# A nanobody against a Pseudomonas DUF6966 protein

A methionine on a loop stood out at this site, a flexible, oily side chain on a surface rich in aspartate and glutamate. It belonged to the target, a DUF6966 domain-containing protein from Pseudomonas, and the binder was a 115-residue nanobody. All structures here were computer models, and all binding outcomes were predicted from them rather than measured.

Target sequence: MTFDVENSRAIRDVASQMIILLIDGGAGEWGRTLVLQVRNLDSDPESVASNILSMYSGMGSLNDVVLSKDGKILKKENDNLDDLRERLYQLCL

Starting nanobody: EVQLVESGGGLVQTGDSLRLSCAASGSISRLFYSAWFRQAPGKQRELVARVWFGNNTYYADFAKVRFTISRDTAKQTVYLQMSSLRPEDTAVYYCAVRVRGQLYWGQGTQVTVSS

The two are predicted to dock like this:
């Protein structure tokens, strides 16, 4: 895994958008987890990337998150989250 | 909306292999999450395997060694390769996908493994 300034900037941008969706969509615990990773991105980008990748593994992982509000599935937001999850995964490989 | 059609089931003997296919169609931009479940007569439906984007996978314990989930995103198709089949694998196998937060199911394909 190779990190430079532009890769770190892309990770921060994508993760920041995901954080907003996660908090607004009832998955605030995942949002807070990403905030902690983004906070460490400048000082330890390889560790952050590894930690983020580990969030995609297993039952109940980031991959299982479905955004909802007031008992209703947020279709557009989930579509956006799917795009962002894909991009974040690729950036951290 | 989204339609799923499973195929590839049938009657086989212990030790045989089968490849199940699930073709997805309709309002789908991508197959971010796909899974296979199975249900034997009188039992609860149980997860066999999941695949997420990037080919990140998860398998139930009984499937970890003998089964492989995969997908072809260009064809919007998910597969389950089953090897070393046993009579206890006899079940209806269902494919499932999540699109825009909603989970969709196929009608199922019967797999019967004779001793």
């Amino acid at each position: 895994m190779t990190f430079d300034v532009e890769n770190s900037r892309a990770i921060r941008d994508v993760a920041s958008q995901m954080i907003i969706l996660l908090i607004d969509g009832g998955a605030g615990e995942w949002g807070r987890t990403l905030v902690l990773q983004v906070r460490n991105l400048d000082s330890d980008p390889e560790s952050v990337a590894s930690n983020i990748l580990s969030m995609y593994s297993g039952m109940g992982s980031l991959n299982d998150v479905v955004l909802s509000k007031d008992g209703k599935i947020l279709k557009k937001e989930n579509d956006n989250l799917d795009d962002l999850r894909e991009r974040l995964y690729q950036l951290c490989l | 909306e989204v339609q799923l059609v499973e195929s590839g089931g049938g009657l086989v003997q212990t030790g045989d292999s089968l490849r199940l296919s699930c073709a997805a169609s309709g309002s789908i931009s991508r197959l971010f999450y796909s899974a296979w479940f199975r249900q034997a007569p009188g039992k609860q439906r149980e997860l066999v395997a999941r695949v997420w984007f990037g080919n990140n996978t998860y398998y139930a314990d009984f499937a970890k060694v003998r089964f492989t989930i995969s997908r072809d995103t260009a064809k919007q198709t998910v597969y389950l390769q089953m090897s070393s089949l046993r009579p206890e694998d006899t079940a209806v196998y269902y494919c499932a996908v999540r699109v825009r937060g909603q989970l969709y199911w196929g009608q199922g394909t019967q797999v019967t493994v004779s001793s």

Numbering ran sequentially along each chain, without an antibody scheme. At the start, the binder's Arg50 and Tyr58 lay against that methionine, target Met59, while binder Arg30 formed salt bridges with target Asp83 and Glu86. Each round made swaps in the template, the best design up to that point, and was judged against it.

## CDR3 and the CDR2 aromatics

Round 1 tried G101T, and predicted affinity was lower. The binder's Gly101, in CDR3, had only grazed target Val66, Ile73 and Asn78, and the threonine variant could not be placed reliably. A branched side chain may have crowded this spot, or the loop may have needed glycine's flexibility.

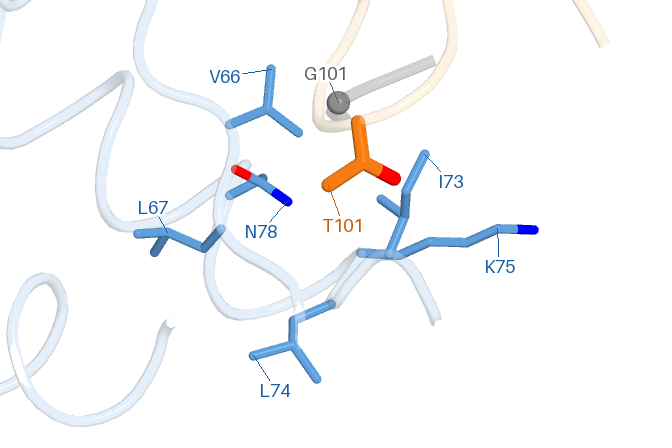
G101T laid onto the earlier pose near target Val66, Ile73 and Asn78, with the old side chain gray, the new one orange and target residues blue. In every panel, a dashed line is a polar contact in that particular model; the text counts only contacts that most of the models share.

In round 2, F53L+Y58R+R100K weakened the modelled interaction. The binder's Phe53 had rested on target Glu86, its Tyr58 on Met59, and its Arg100 on Lys75 and Asp79. Two aromatic rings went at once, but with no dependable pose, no single swap could be blamed.

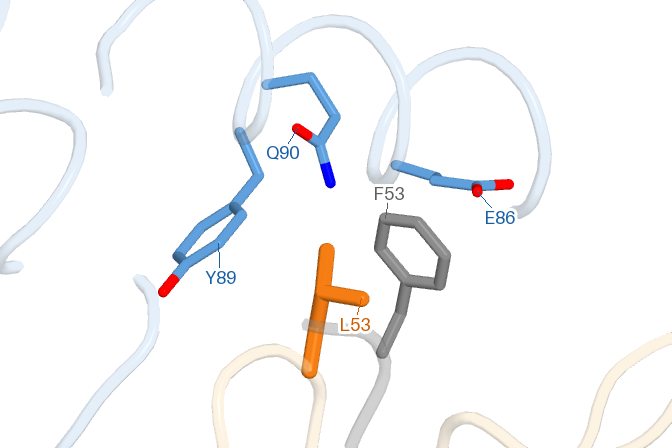
F53L with target Glu86, Tyr89 and Gln90.

## Around target Tyr89 and Arg85

N56I, in round 3, came out ahead in the prediction and entered the template. In CDR2, Asn56 had brushed target Tyr56, Asn63 and Tyr89, whereas isoleucine settled against Tyr89. A hydrocarbon side chain probably suited that aromatic ring better than a polar amide did.

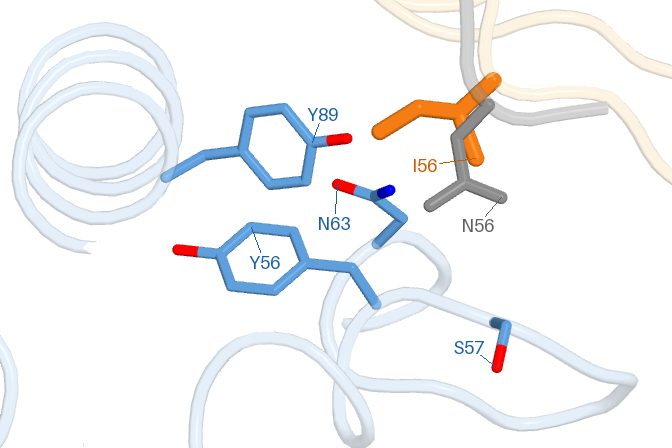
N56I with target Tyr56, Asn63 and Tyr89.

Round 4's F32Y left predicted affinity about the same and was not kept. In CDR1, Phe32 had leaned on target Asp82 and Arg85. Tyrosine kept both contacts, reached target Asn63, and hydrogen-bonded to Asn63 and Arg85, while binder Ser29 gained a bond to target Asp79. New hydrogen bonds can merely replace those made with water, which may be why they brought no gain.

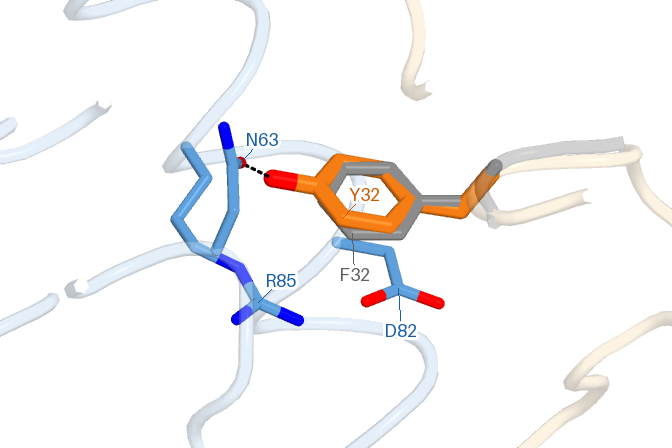
F32Y with target Asn63, Asp82 and Arg85.

R30K+Y58L+G101Y was computed to be strongly unfavorable in round 5. It altered the binder arginine paired with target Asp83 and Glu86, removed the ring beside target Met59, and put a bulky residue at the CDR3 glycine. The pose became uncertain, leaving the causes entangled.

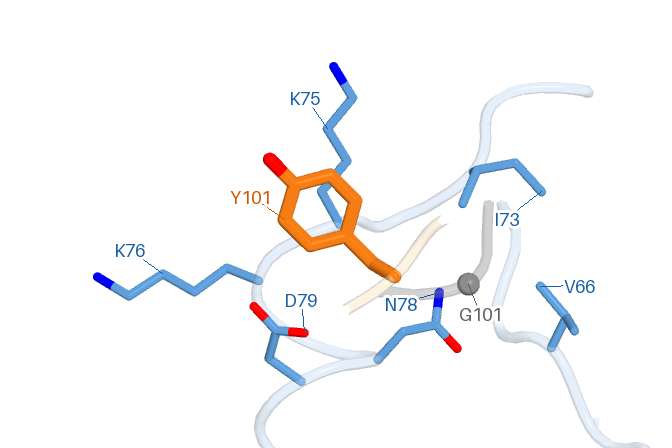
G101Y with target Val66, Ile73, Lys75 and Asn78.

With F53N+R100D in round 6, the modelled interaction got much weaker. In the template, binder Phe53 touched target Tyr56, Arg85, Glu86 and Tyr89, and binder Arg100 met target Lys75 and Asp79. No trustworthy complex emerged; losing a broad ring and bringing an acid toward Asp79 were both plausible costs.

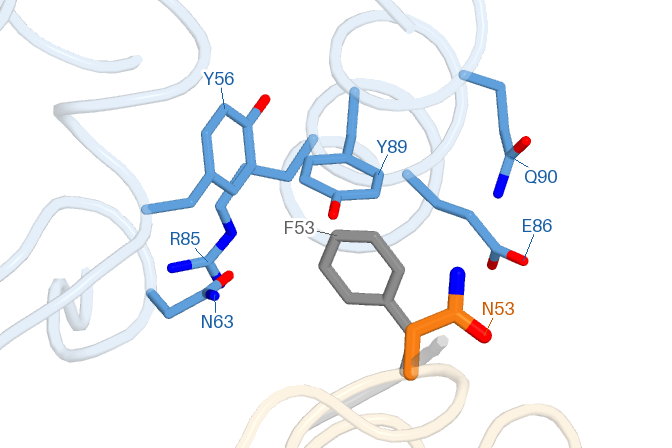
F53N laid onto the earlier pose near target Tyr56, Arg85, Glu86 and Tyr89.

Round 7 made I56S, which was predicted to be harmful. Serine lost isoleucine's hold on target Tyr89 and found no lasting partner. Elsewhere, binder Trp52 gained contact with target Tyr56, and binder Arg100 lost contact with target Lys75. Together with round 3, this suggested that position 56 benefited from nonpolar bulk.

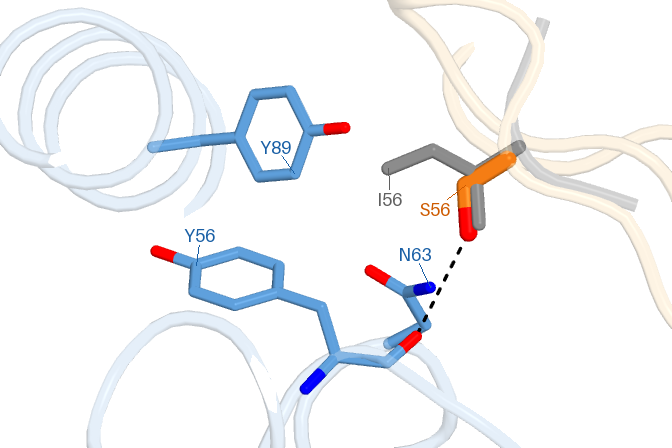
I56S with target Tyr56, Asn63 and Tyr89.

## Target Lys75 and the acidic helix

Predicted affinity was higher with R100S in round 8, and the swap was carried forward. The binder's arginine had lain against target Lys75 and Asp79 without forming a salt bridge. Serine still touched Lys75 and hydrogen-bonded to Asp79. A small, neutral hydroxyl could plausibly satisfy the aspartate without holding a positive charge beside the lysine.

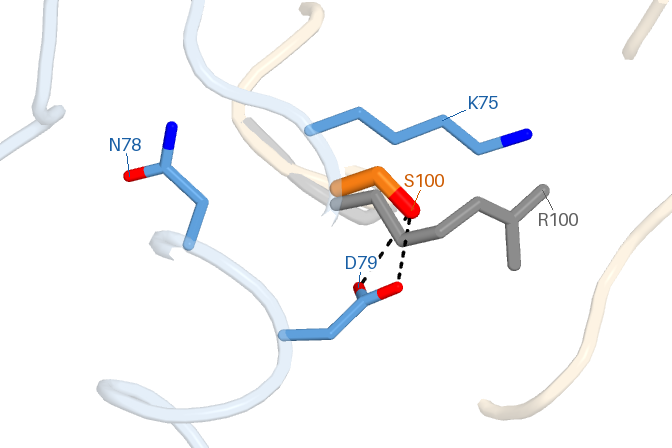
R100S with target Lys75, Asn78 and Asp79.

Round 9 combined I56G+S100R+Q102V and fell far behind in the prediction. Glycine gave up target Tyr89, and arginine lost serine's hydrogen bond to target Asp79, although valine sat more firmly on target Ile73 than glutamine had. A bond to the target's Asn63 backbone also passed from binder Trp52 to binder Arg98. Undoing two earlier gains probably outweighed any benefit from valine.

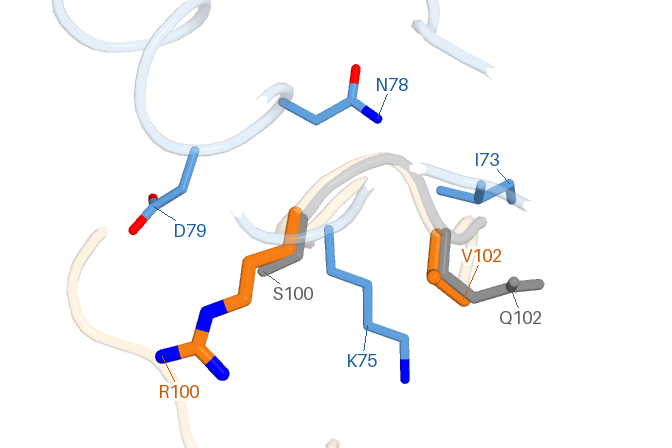
S100R and Q102V with target Ile73, Lys75 and Asp79.

F53R+Q102I was predicted to be harmless in round 10, though no better, so the template stayed. Arginine traded the ring's broad contacts for salt bridges to target Asp83 and Glu86. Isoleucine lay against target Ile73 and Lys75, where glutamine had only skimmed Ile73. Gains and losses may have cancelled, within either swap or between the two.

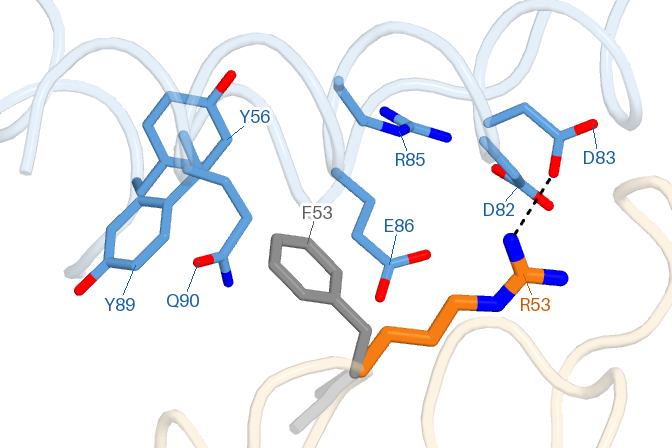
F53R with target Asp83, Glu86 and Tyr89.

In round 11, F32E+I56T gave much lower predicted affinity. The binder's Phe32 had sat against target Asp82 and its Ile56 against Tyr89, and the variant had no reliable placement. Glutamate may have been repelled by Asp82, and threonine offered the tyrosine less nonpolar surface.

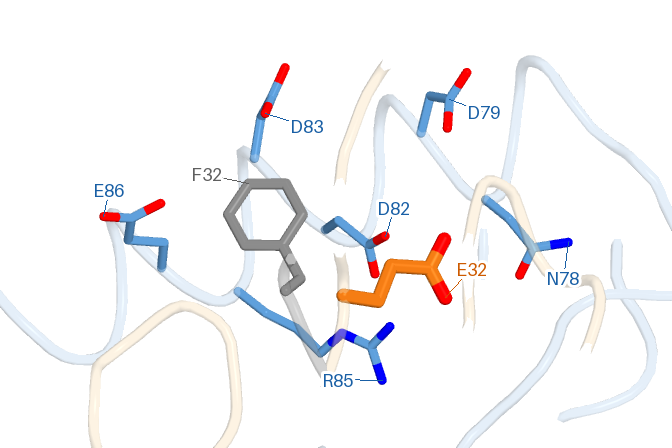
F32E laid onto the earlier pose near target Asp82, Arg85 and Glu86.

S100D alone, in round 12, was computed to be highly unfavorable. Where serine had touched target Lys75 and hydrogen-bonded to Asp79, aspartate brought its negative charge close to Asp79. Repulsion was the likely cause, and the neighboring lysine apparently did not make up for it.

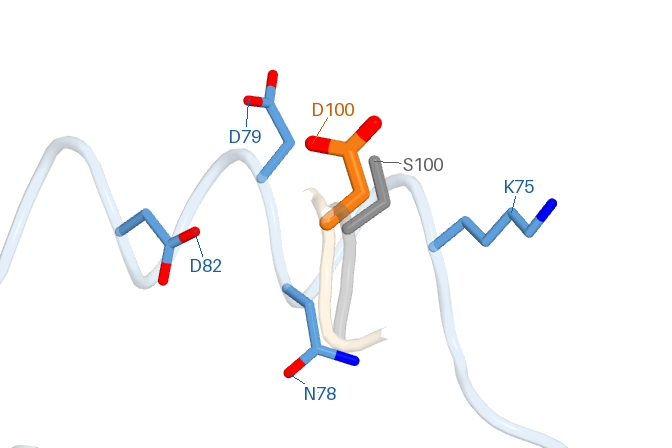
S100D with target Lys75, Asp79 and Asp82.

## Around target Asp64 and Val66

Round 13 introduced R50S+R98Q, and the modelled interaction weakened sharply. Binder Arg50 had formed a salt bridge with target Asp64 and a hydrogen bond to the target's Gly58 backbone, while binder Arg98 had rested on target Val66. The pose was left in doubt. Losing two positive charges against an acidic surface could explain this, but neither arginine was tested alone.

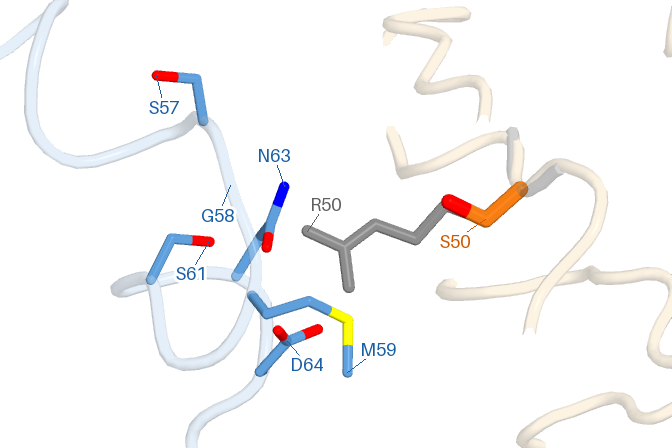
R50S laid onto the earlier pose near target Gly58, Met59 and Asp64.

G101Y+Q102R, in round 14, was predicted to be very harmful. Both original residues had only light contacts, around target Ile73, and the variant found no convincing pose. Those contacts explained little, though crowding by two large side chains was possible.

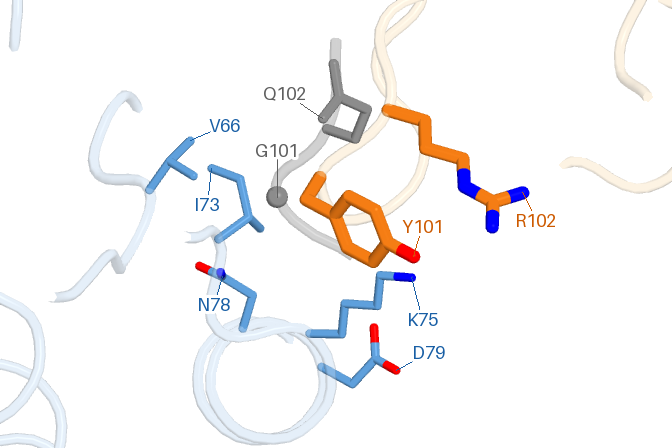
G101Y and Q102R with target Val66, Ile73 and Lys75.

Round 15's R98Y+G101P also came out far behind in the prediction, without a dependable pose. It replaced the binder arginine lying on target Val66 and put rigid proline in place of flexible glycine. Every variant lacking Gly101 had fared worse, hinting at a need for room or backbone freedom, although only round 1 isolated that position.

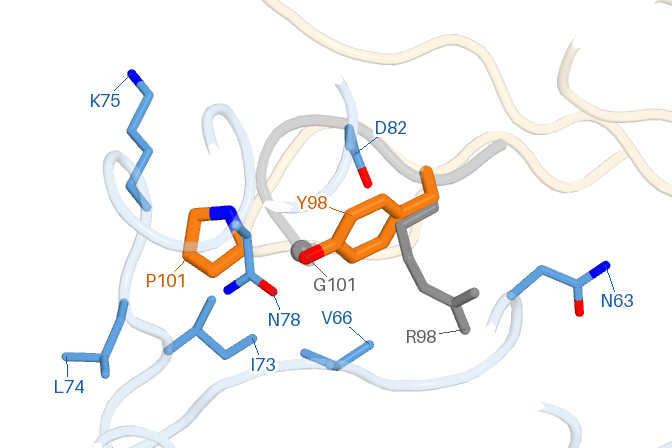
R98Y and G101P laid onto the earlier pose near target Val66, Ile73 and Asn78.

## CDR2, from target Glu86 to Met59

In round 16, I28T+W52F+F53R strengthened the modelled interaction, and all three swaps joined the template. Binder position 28 had no persistent target contact before or after. Phe52 stayed against target Asn63 but lacked tryptophan's hydrogen bond to its backbone.

The new Arg53 formed salt bridges with target Asp83 and Glu86 and a hydrogen bond to the target's Asp82 backbone. Binder Arg30 also gained a salt bridge and a backbone hydrogen bond with target Asp79. Better charge pairing along the helix was a reasonable explanation, but F53R had brought no net gain with a different partner in round 10, so the credit stayed with the set.

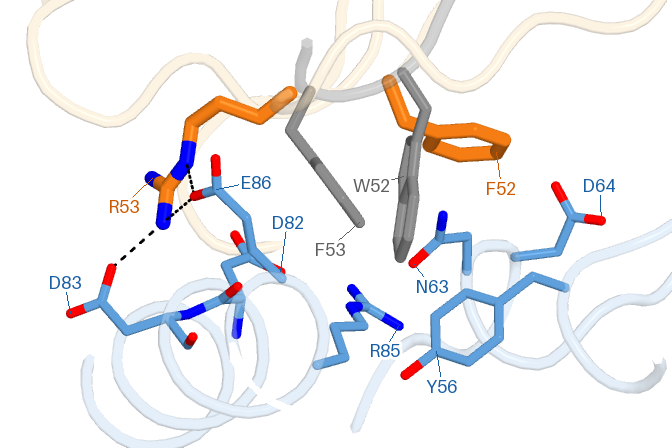
F53R and W52F with target Asn63, Asp82, Asp83 and Glu86.

F32E+R53T lowered predicted affinity greatly in round 17. It removed the binder ring lying against target Asn63, Asp82 and Arg85, along with the arginine bridging to target Asp83 and Glu86. No reliable pose was found, perhaps because the binder had become more negative opposite an acidic helix.

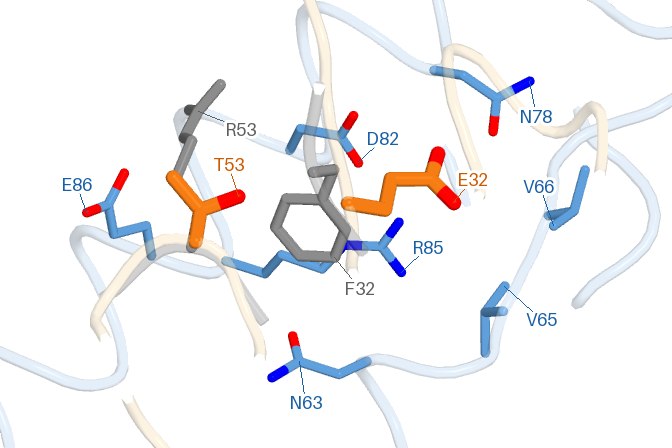
F32E and R53T laid onto the earlier pose near target Asp82, Arg85 and Glu86.

Round 18 tried N55G+Y58E, which was computed to be favorable and was kept. Binder position 55 made no lasting target contact in either form. Binder Tyr58 had lain against target Gly58 and Met59, whereas glutamate hydrogen-bonded to the Gly58 backbone. That bond may have helped, or glycine may have eased the CDR2 turn; the round could not separate them.

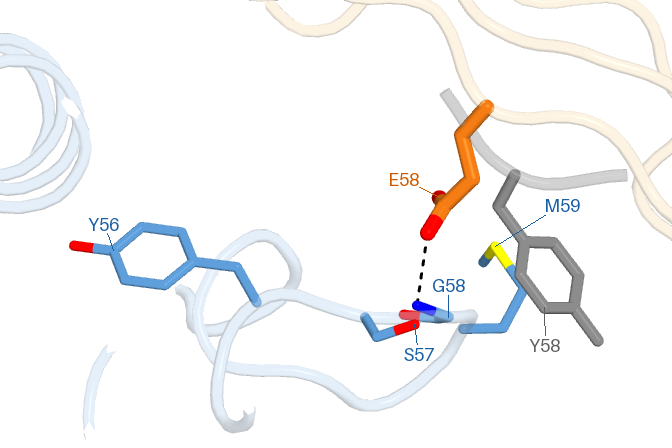
Y58E with target Ser57, Gly58 and Met59.

## The whole interface

The best design overall carried I28T+W52F+F53R+N55G+N56I+Y58E+R100S. Its predicted affinity was far higher than the starting nanobody's, and its interface was modelled with confidence.

Final nanobody: EVQLVESGGGLVQTGDSLRLSCAASGSTSRLFYSAWFRQAPGKQRELVARVFRGGITEYADFAKVRFTISRDTAKQTVYLQMSSLRPEDTAVYYCAVRVSGQLYWGQGTQVTVSS

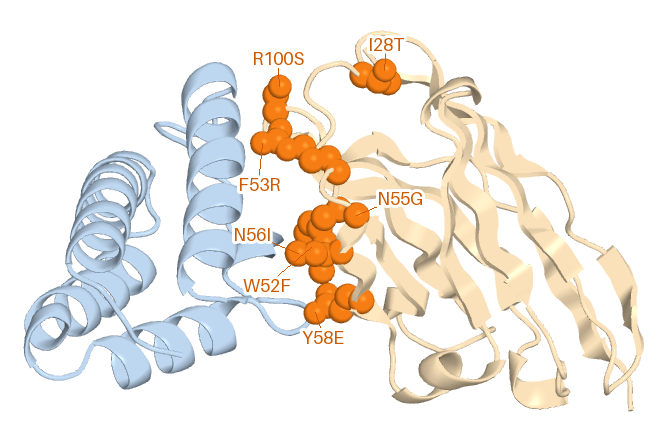
The final complex, with the target pale blue, the binder pale orange and side chains that differ from the start as orange spheres.

The predictions favored a binder that met the target's acids with arginines: Arg30 for Asp79 and Asp83, Arg53 for Asp83 and Glu86, and Arg50 for Asp64. The clearest single-swap preferences were nonpolar isoleucine at binder position 56, against target Tyr89, and small, neutral serine at position 100, between target Lys75 and Asp79.

The favored design also kept rings at binder positions 32, against target Asp82 and Arg85, and 52, against target Asn63. Its Arg98 and Gln102 covered target Val66 and Ile73. Its framework residues Phe37 and Leu47 sheltered target Met59, with binder Glu58 bonding to the loop backbone alongside.

The predictions argued against aspartate at binder position 100, small polar residues at 56 and replacing Gly101. Less directly, they disfavored glutamate at 32 and removing Arg50 and Arg98 together. An acid could be accommodated beside the target's loop backbone, but was best kept away from its acidic helix.